# An antibody Fv against an acyltransferase-family domain: the interface, substitution by substitution

## The site and the starting design

The target is the UDP-3-O-[3-hydroxymyristoyl] glucosamine N-acyltransferase non-repeat region domain-containing protein from a Chitinophagaceae bacterium; the chain shown may be only one domain of it. Its binding site poses a problem of mixed chemistry. Acidic and basic side chains (Glu33, Lys36, Asp46, Lys49, Asp52, Arg56) lie among aromatic and greasy ones (Ile34, Phe44, Tyr50, Phe83). A binder must pair the charges correctly while still covering the flat, nonpolar patches.

Target sequence: MKFDKPVPLTEIAALINAELIGNTTAMATGLNEIHKVEHGDLVFVDHPKYYDTCIRSAASFIIINKQTDFPEEKALLITPDPFEAYQTLVRHFRPFMPSMKMISETSSAGEGMPRANE

Starting antibody, heavy and light variable domains: VH: QVQLKESGPGLVAPSQSLSITCTVSGFSLTSYNVNWIRQPPGKGLEWLGMIYRDGDTDYNSALKSRLSITKDNSKSQVFLKMNSLQTDDTARYYCARQLGEDGDGSISQYWGQGTLVTVSA VL: DIQMTQTTSSLSASLGDRVTISCRASHDVRFYLNWYQQKPDGTLKLLIYYADVLDSGVPSRFSGSGSGTDYSLTISNLEQEDVATYFCQQTVGDEDTFGGGTKLEIK

Modelled complex:
Amino acid sequence: MKFDKPVPLTEIAALINAELIGNTTAMATGLNEIHKVEHGDLVFVDHPKYYDTCIRSAASFIIINKQTDFPEEKALLITPDPFEAYQTLVRHFRPFMPSMKMISETSSAGEGMPRANE
Amino acid sequence: QVQLKESGPGLVAPSQSLSITCTVSGFSLTSYNVNWIRQPPGKGLEWLGMIYRDGDTDYNSALKSRLSITKDNSKSQVFLKMNSLQTDDTARYYCARQLGEDGDGSISQYWGQGTLVTVSA
Amino acid sequence: DIQMTQTTSSLSASLGDRVTISCRASHDVRFYLNWYQQKPDGTLKLLIYYADVLDSGVPSRFSGSGSGTDYSLTISNLEQEDVATYFCQQTVGDEDTFGGGTKLEIK
Repeated sequence: MKFDKPVPLTEIAALINAELIGNTTAMATGLNEIHKVEHGDLVFVDHPKYYDTCIRSAASFIIINKQTDFPEEKALLITPDPFEAYQTLVRHFRPFMPSMKMISETSSAGEGMPRANE
Repeated sequence: QVQLKESGPGLVAPSQSLSITCTVSGFSLTSYNVNWIRQPPGKGLEWLGMIYRDGDTDYNSALKSRLSITKDNSKSQVFLKMNSLQTDDTARYYCARQLGEDGDGSISQYWGQGTLVTVSA
Repeated sequence: DIQMTQTTSSLSASLGDRVTISCRASHDVRFYLNWYQQKPDGTLKLLIYYADVLDSGVPSRFSGSGSGTDYSLTISNLEQEDVATYFCQQTVGDEDTFGGGTKLEIK
């Protein structure tokens, strides 16, 4: 998931009540699962067997349940429940657009008005 | 090329201890976790435990009191020990290397051929 | 402890078919879901990890999908070499658990 615009890590840390350490002035550009992360993304990890995977990934910022060593260009967002925190961020940044499917073979001309009041 | 090979006793009496050696090649035990899995004849797979590259361990909670996983990095060997064997411990025992050096420790990418251990009176 | 259920223990299909194997977890496993192939000779191979990422060298006719507690392995264009037992595995927590397996046969 990409954000519409970069979000300050301080805002993200406040939303999830996390302790922010490392590159604290950085801006996140999205969040993703560990196997899909890109530079600028947040990722979460809550089990030690995956800490190295997340820390050494392309993700710039790691939502984690324990402080650990990390590269100085990255940041940790430390919270007791990284998965709950990740879900909170997904719900917060995902626009409320219930099935506004713009997929039509023929047209988008009638696309909004009659269906929106149903 | 990555290889793992299990070597075990074949036949063991009940109440005795099992020792299996996993000999690895093509990678360093200081860089990868190793999993142990078993399969009773005609049944599914059961995860036994894992040894981390740093030597820490995780075990199946139902078996933890009877299991010990250790390794010797310089000999490229991982050791499984299980105490107090019963006939339902009869299975093919596998060791497996984790997915990639940066990958997840529990995901078993390369498997040994397995060694059959029969527990019989 | 997270229990993994593969309700279908055996599947029979024809060459070229598209088959889907289901896996259900007792708790949310959050993409920490892997698929393994066991050939009739007992040889085991990783197919898919993180629910939908193919391991190196795995044919693209294999695919994974799902989220939460419900996951699937799909084999498109079934080939004779795909005769095997398929196991799902969760790796989310302290203990890793496998599903009971689904045996795929060619009729």

Residues are numbered sequentially along each chain, not by an antibody scheme. Every structure and every binding outcome below is computed, and none is measured in the laboratory.

In the starting model, the heavy chain covers target Lys49, Asp52, Thr53 and Arg56, while the light chain reaches from target Glu33 to Tyr50 and across to Phe83. Substitutions are tried in turn, each on the best design so far.

## Heavy-chain loops and light-chain CDR1

The first design carries four heavy-chain substitutions: M50W and R53N in CDR-H2, D102F and S106I in CDR-H3. Met50 packs against target Lys49, and Ser106 both packs there and hydrogen-bonds to it. Arg53 forms a salt bridge with target Asp52, though it sits near the like-charged Arg56, and Asp102 forms a salt bridge with that Arg56. Carrying M50W+R53N+D102F+S106I, the complex with the target is predicted to be less stable than the starting design, which is retained. The model gives no dependable placement, so no new contacts can be read. Two charged partners disappear at once, which may contribute, but the four effects cannot be separated.

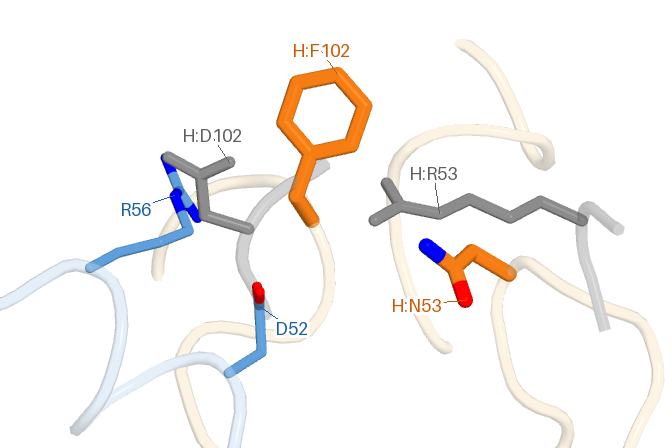
Heavy-chain D102F and R53N, old side chains in gray and new ones in orange, with target Asp52 and Arg56 in blue. Each close-up shows one of several predicted models, with close polar atoms joined by dashes; the description keeps to bonds found in a majority of the models.

The second design pairs heavy-chain D102Y with light-chain F31I in CDR-L1. Asp102 holds its salt bridge with target Arg56, and Phe31 packs on target Glu33. D102Y+F31I probably improves binding by a large margin, according to the prediction, and both substitutions are carried forward. Tyr102 now lies against Arg56, and Ile31 touches His35 as well as Glu33. Ser106 keeps its hydrogen bond to Lys49 but no longer packs on it. An aromatic ring can rest favorably on a cationic arginine, which may compensate for the lost salt bridge; the share owed to each substitution remains unknown.

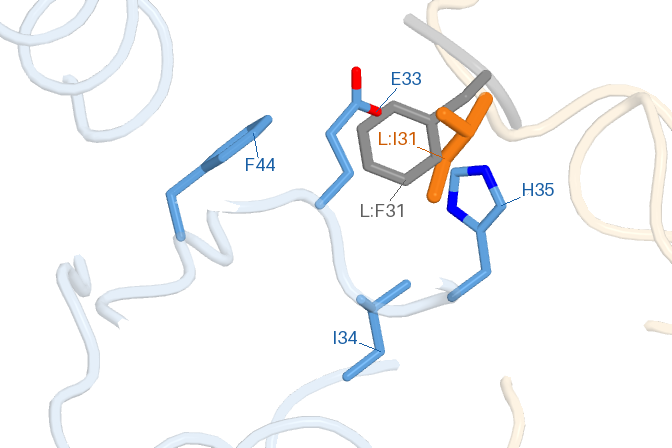
Light-chain F31I, with target Glu33, Ile34, His35 and Phe44 drawn.

## Contacts around target Lys49

Light-chain G93N changes a CDR-L3 residue whose backbone hydrogen-bonds to target Lys49. For G93N, predicted binding to the target is steady, and the best design so far stays without it. The backbone hydrogen bond survives. Elsewhere, the side chain of heavy-chain Tyr52 gains a hydrogen bond to the backbone of Lys49, and light-chain Asp94 packs on His47. The original contact at position 93 comes from the backbone, so it probably depends little on the side chain.

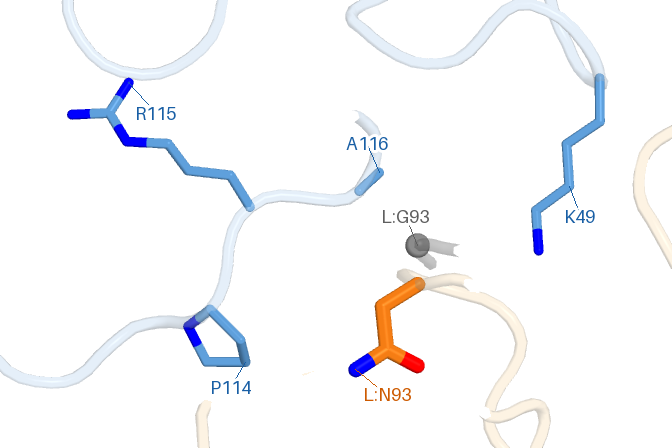
Light-chain G93N, with the old binder laid onto the new pose, near target Lys49, Pro114, Arg115 and Ala116.

The next design joins heavy-chain S106Y to light-chain V92T in CDR-L3. Ser106 hydrogen-bonds to target Lys49, while Val92 only grazes His47 and Lys49. The predicted affinity of variant S106Y+V92T shows a large loss, and neither substitution is kept. Tyr106 packs on Lys49 but no longer hydrogen-bonds to it, and the backbone pairing between neighboring heavy-chain Gly105 and Lys49 also disappears. Thr92 makes the same slight contacts as Val92. The bulk of tyrosine may disturb the loop where serine fits, although the pairing leaves this unproven.

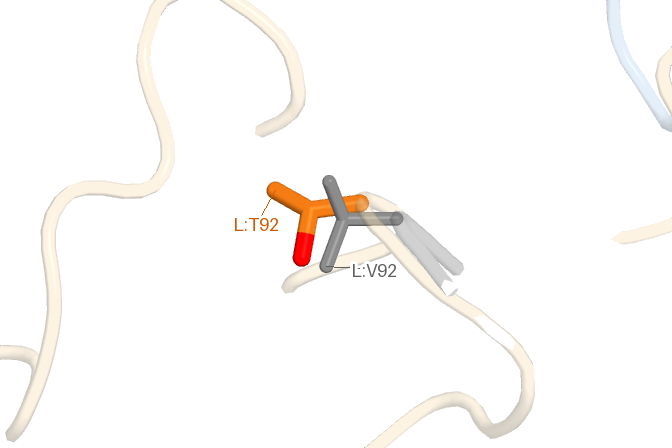
Light-chain V92T, with no target residue close enough to be drawn.

A further design combines heavy-chain Y52W in CDR-H2 with light-chain D28E, V92G and G93N. Tyr52 packs on target Lys49, Asp28 lies at the edge of Phe83, Val92 lightly meets His47 and Lys49, and Gly93 offers its backbone hydrogen bond to Lys49. Once Y52W+D28E+V92G+G93N is introduced, the antibody becomes a tighter predicted binder, and all four substitutions are carried forward. Trp52 still packs on Lys49, Glu28 now packs on Phe83, and the backbone bond from position 93 persists. Light-chain Arg30 also packs on Asp46, and light-chain Asp52 hydrogen-bonds to His35. The longer Glu28 probably reaches Phe83 more fully. G93N alone left the prediction unchanged, so the gain more likely lies with the other three or with the combination.

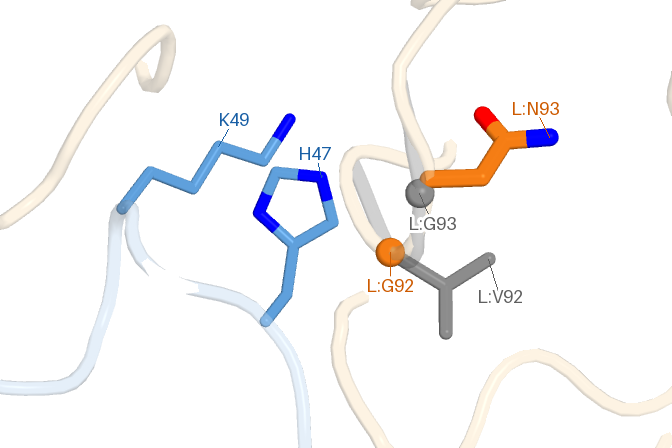
Light-chain G93N and V92G, with target His47 and Lys49 drawn.

## Substitutions spread across both chains

Four positions change together in the next design: heavy-chain N33G, W52Y and I107P, and light-chain D96Y. Asn33 has no steady target contact, Trp52 packs on target Lys49, Ile107 skims Tyr50, and Asp96 forms a salt bridge with Lys49. Carrying N33G+W52Y+I107P+D96Y, the complex appears far less stable in the prediction than the best design so far, which is unchanged. The new arrangement is too uncertain to interpret. Replacing Asp96 removes a negative charge that faces Lys49, a plausible contributor but not an isolated cause.

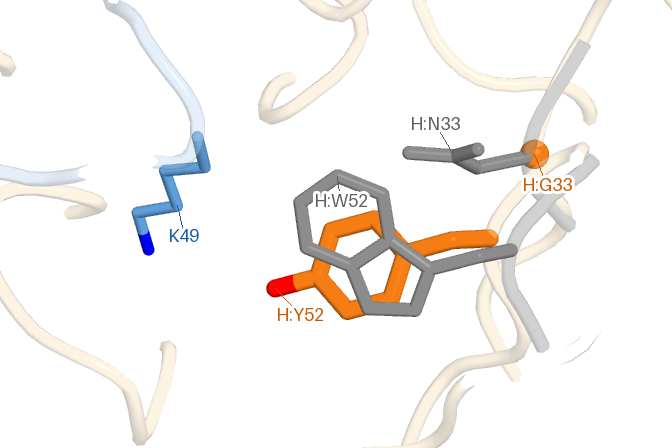
Heavy-chain W52Y and N33G, with the variant laid onto the earlier design's pose, near target Lys49.

Light-chain I31V and T91E come next. Ile31 packs on target Glu33. Thr91 hydrogen-bonds to Tyr50, and its backbone also bonds to both Lys49 and Tyr50. I31V+T91E probably impairs binding severely, the prediction suggests, and the substitutions are set aside. No reliable pose shows what replaces the old contacts. Valine is a mild change from isoleucine, so the larger, charged Glu91 is the likelier source of trouble, though the pair does not prove it.

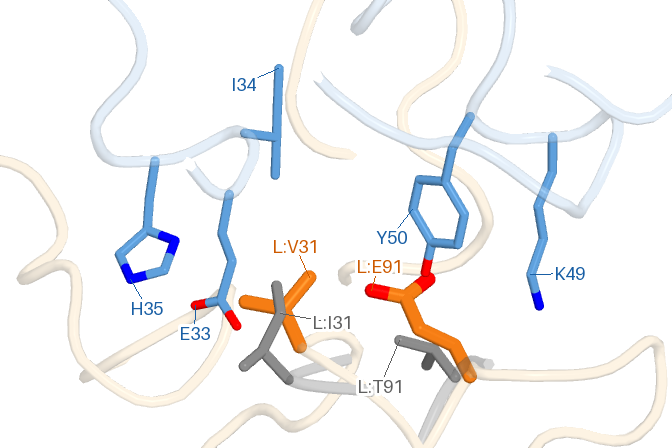
Light-chain I31V and T91E, with the variant laid onto the earlier design's pose, near target Glu33, Ile34, His35, Lys49 and Tyr50.

Light-chain T91E returns in a design with heavy-chain Y102K, G103Q and S106E. Tyr102 packs on target Arg56, the backbone of Gly103 hydrogen-bonds to Thr53, Ser106 hydrogen-bonds to Lys49, and Thr91 makes the bonds just described. For Y102K+G103Q+S106E+T91E, predicted binding to the target is much lower, and none of the four is retained. The binder's placement is again unclear. Lys102 brings a positive charge towards Arg56, where repulsion is likely, but the other changes may matter as much.

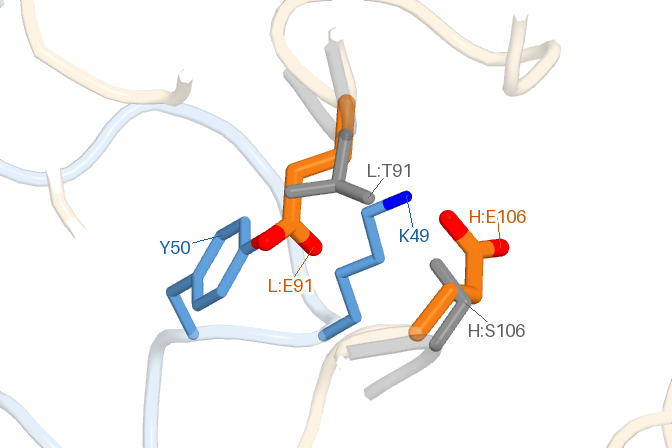
Light-chain T91E and heavy-chain S106E, with the variant laid onto the earlier design's pose, near target Lys49 and Tyr50.

The next combination is heavy-chain W52Y and G105Y with light-chain E28M and N93S. Trp52 packs on target Lys49, Gly105 lies lightly against the same lysine, Glu28 packs on Phe83, and Asn93 hydrogen-bonds to Lys49 through its backbone. The predicted affinity of variant W52Y+G105Y+E28M+N93S shows another large loss, so the previous design stands. The model does not settle on a trustworthy interface. Tyrosine is far larger than the glycine it replaces and may crowd the loop, but its effect is not isolated.

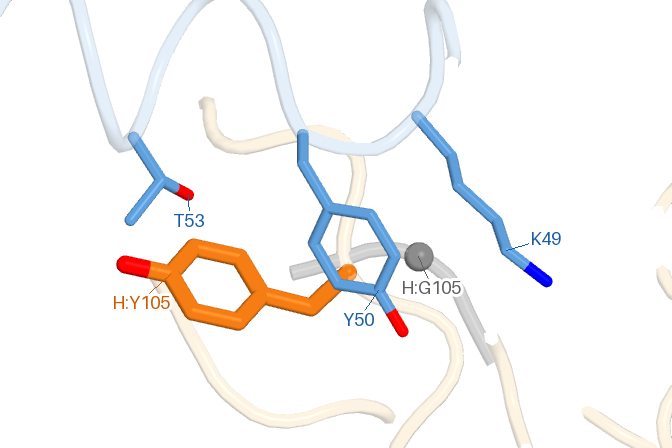
Heavy-chain G105Y, with the variant laid onto the earlier design's pose, near target Lys49, Tyr50 and Thr53.

## Light-chain CDR3 and CDR1 examined singly

Light-chain E95T alters a CDR-L3 residue that makes no steady contact with the target. Once E95T is introduced, the antibody becomes a tighter binder by prediction, and Thr95 is carried forward. It too makes no steady contact, so the contacts do not explain the gain.

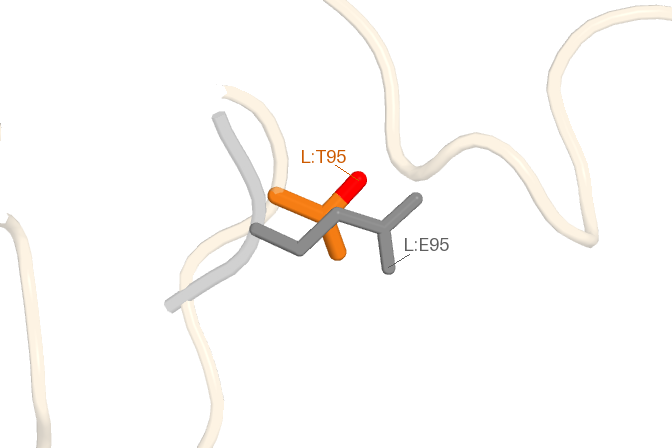
Light-chain E95T, with no target residue close enough to be drawn.

Light-chain I31N replaces the CDR-L1 isoleucine that packs on target Glu33. Carrying I31N, the complex appears about as stable in the prediction as the best design so far, which keeps Ile31. Asn31 touches Glu33 only lightly. Light-chain Tyr50 now packs on Glu33 but loses its contact with target Tyr50, while light-chain Asp52 gains a salt bridge with Lys36. These gains may offset the smaller, more polar side chain's weaker packing.

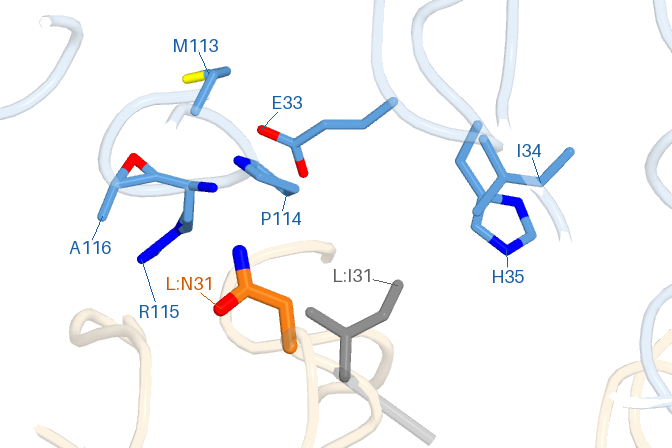
Light-chain I31N, with target Glu33, Ile34, His35, Met113, Pro114, Arg115 and Ala116 drawn.

Light-chain E28S shortens the residue that packs on target Phe83. E28S probably makes no difference to binding, in the model's estimate, and Glu28 remains. Ser28 barely meets Phe83, and the whole pose shifts. Light-chain Ile31 then packs on Phe44, the backbone of light-chain Tyr50 hydrogen-bonds to Arg115, and light-chain Asp52 comes near the like-charged Glu33. New contacts may make up for the packing that the small serine gives up.

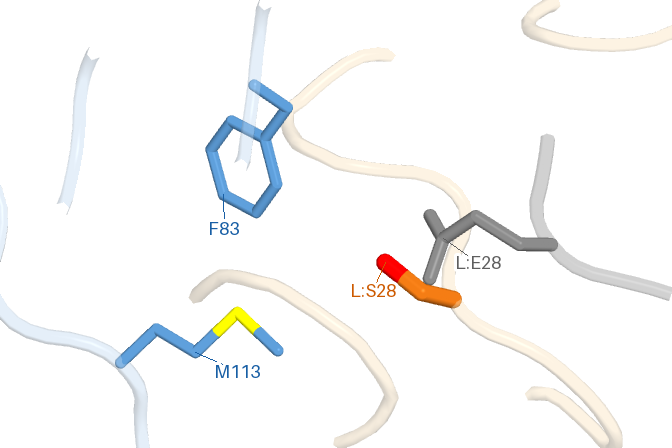
Light-chain E28S, with target Phe83 and Met113 drawn.

Light-chain D94K reverses the charge of a CDR-L3 residue that hydrogen-bonds to target His47. For D94K, predicted binding to the target is far lower, and Asp94 is kept. No dependable pose emerges to show where Lys94 goes. A positive charge is probably unwelcome in a region that already contains target Lys49.

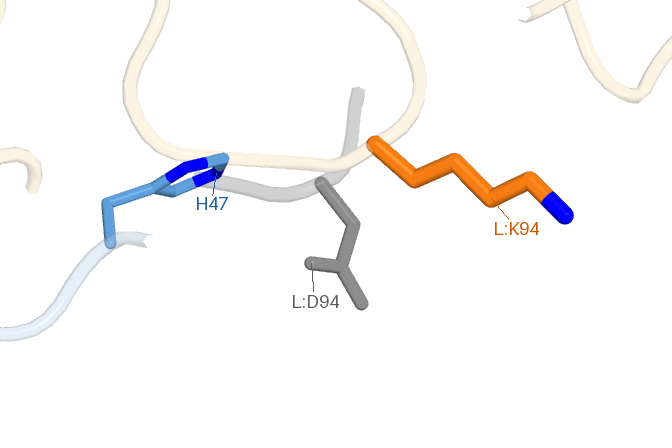
Light-chain D94K, with target His47 drawn.

Light-chain G92D places an acid where glycine only brushes target His47, Lys49 and Tyr50. The predicted affinity of variant G92D shows a large loss, and Gly92 stays. Asp92 still grazes His47 and Lys49, but the hydrogen bonds from heavy-chain Gly105 and Ser106 to Lys49 vanish, as does the packing of light-chain Arg30 on Asp46. The damage appears in neighboring contacts rather than at Asp92 itself, and the model does not show why.

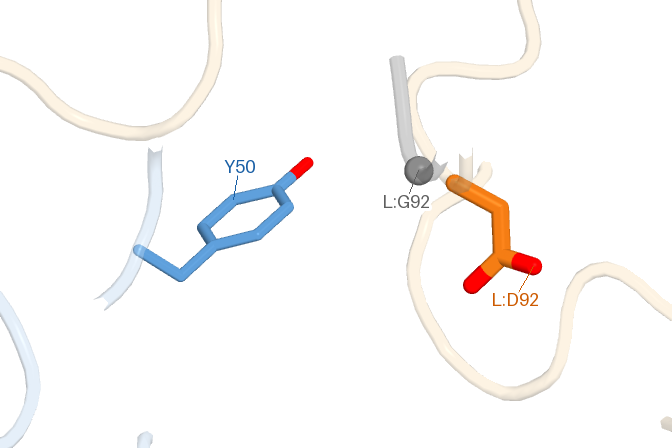
Light-chain G92D, with target Tyr50 drawn.

## Heavy-chain CDR3 and light-chain CDR2

Heavy-chain G103Q, seen earlier only in company, is now tested alone. In the current model Gly103 lies lightly against target Lys49 and Thr53. Once G103Q is introduced, the antibody becomes a weaker predicted binder, and Gly103 is retained. Gln103 still skims Thr53, and the backbone of heavy-chain Asp104 gains a hydrogen bond to that residue. However, the backbone pairing of Gly105 with Lys49 is lost, along with the packing between light-chain Tyr50 and target Tyr50. The larger side chain probably disturbs the loop more than the new bond repays.

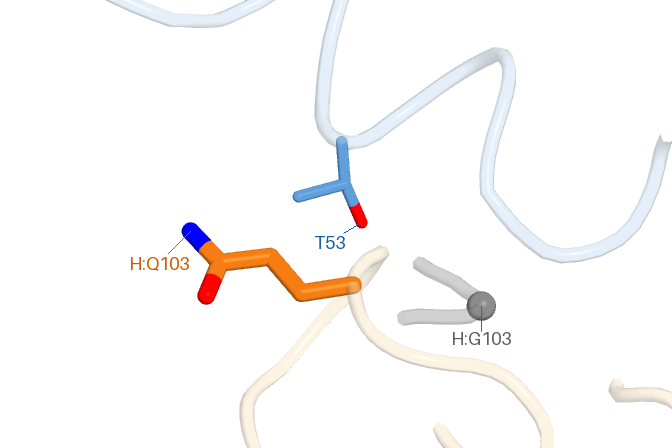
Heavy-chain G103Q, with the old binder laid onto the new pose, near target Thr53.

Light-chain D52E lengthens an acidic CDR-L2 residue that hydrogen-bonds to target His35. Carrying D52E, the complex is predicted to be more stable than the best design so far, and Glu52 is carried forward. It keeps the hydrogen bond, packs on His35 and forms a salt bridge with Lys36. The extra length probably lets the same negative charge serve both neighbors.

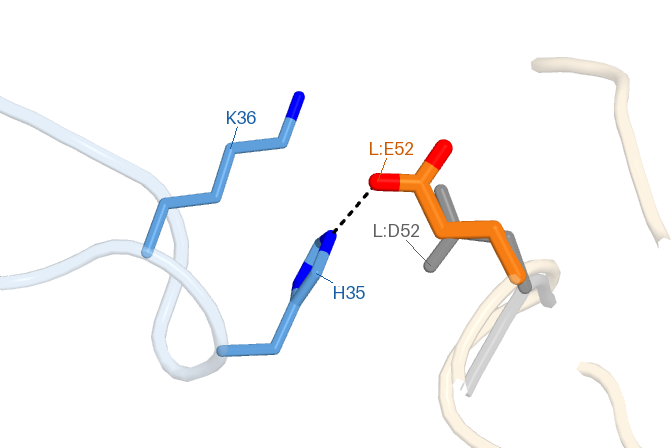
Light-chain D52E, with target His35 and Lys36 drawn.

## The final design and what this target wants from a binder

The best design overall is the one completed by D52E, and its predicted binding is far better than that of the starting antibody.

Final antibody, heavy and light variable domains: VH: QVQLKESGPGLVAPSQSLSITCTVSGFSLTSYNVNWIRQPPGKGLEWLGMIWRDGDTDYNSALKSRLSITKDNSKSQVFLKMNSLQTDDTARYYCARQLGEYGDGSISQYWGQGTLVTVSA VL: DIQMTQTTSSLSASLGDRVTISCRASHEVRIYLNWYQQKPDGTLKLLIYYAEVLDSGVPSRFSGSGSGTDYSLTISNLEQEDVATYFCQQTGNDTDTFGGGTKLEIK

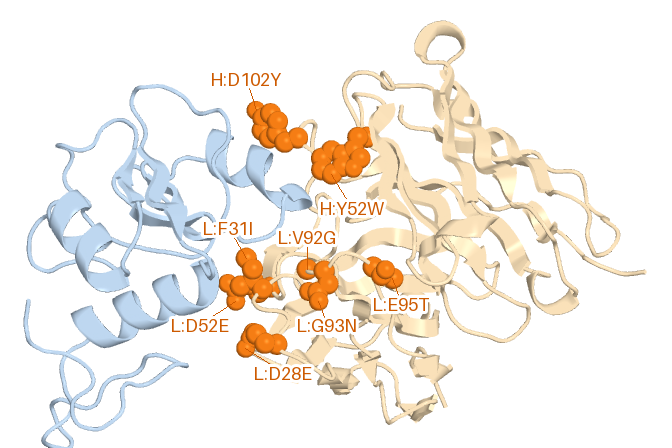
The whole final complex, target in pale blue and binder in pale orange, with side chains that differ from the start as orange spheres.

Target Lys49 is the center of the interface. The predictions favor an aromatic residue at heavy-chain 52 to pack on it; tryptophan is present in the final design, though it arrived with other changes. They also favor small residues at heavy-chain 105 and 106, which allow hydrogen bonds to Lys49, and an acid at light-chain 96 to pair with its charge. Larger replacements at 105 and 106, and the loss of the acid at 96, occur only in losing combinations, so those lessons are provisional. The evidence at heavy-chain 103 is firmer, because glutamine alone weakens the prediction.

Around that center, heavy-chain Arg53 suits target Asp52, and heavy-chain Tyr102 suits Arg56. An aromatic residue at 102 is no guarantee, since phenylalanine appears in a losing group. At light-chain 52, a long acid is favored to reach His35 and Lys36.

In light-chain CDR3, the predictions favor threonine at 91, where glutamate fails twice in combinations, and aspartate at 94, where lysine alone is very costly. Position 92 is best kept free of an acid. Position 93 is more forgiving: glycine and asparagine perform alike when compared directly. Threonine at 95 helps for reasons that the contacts do not reveal. In CDR1, isoleucine and asparagine at 31 are nearly equivalent, as are glutamate and serine at 28.

Overall, the predictions favor matching each charge with its opposite, placing aromatic residues over the long basic side chains, and keeping the heavy-chain CDR3 loop slim where it meets Lys49. They advise against adding positive charge beside Arg56 or Lys49, and against bulk where a glycine or serine lets the backbone come close.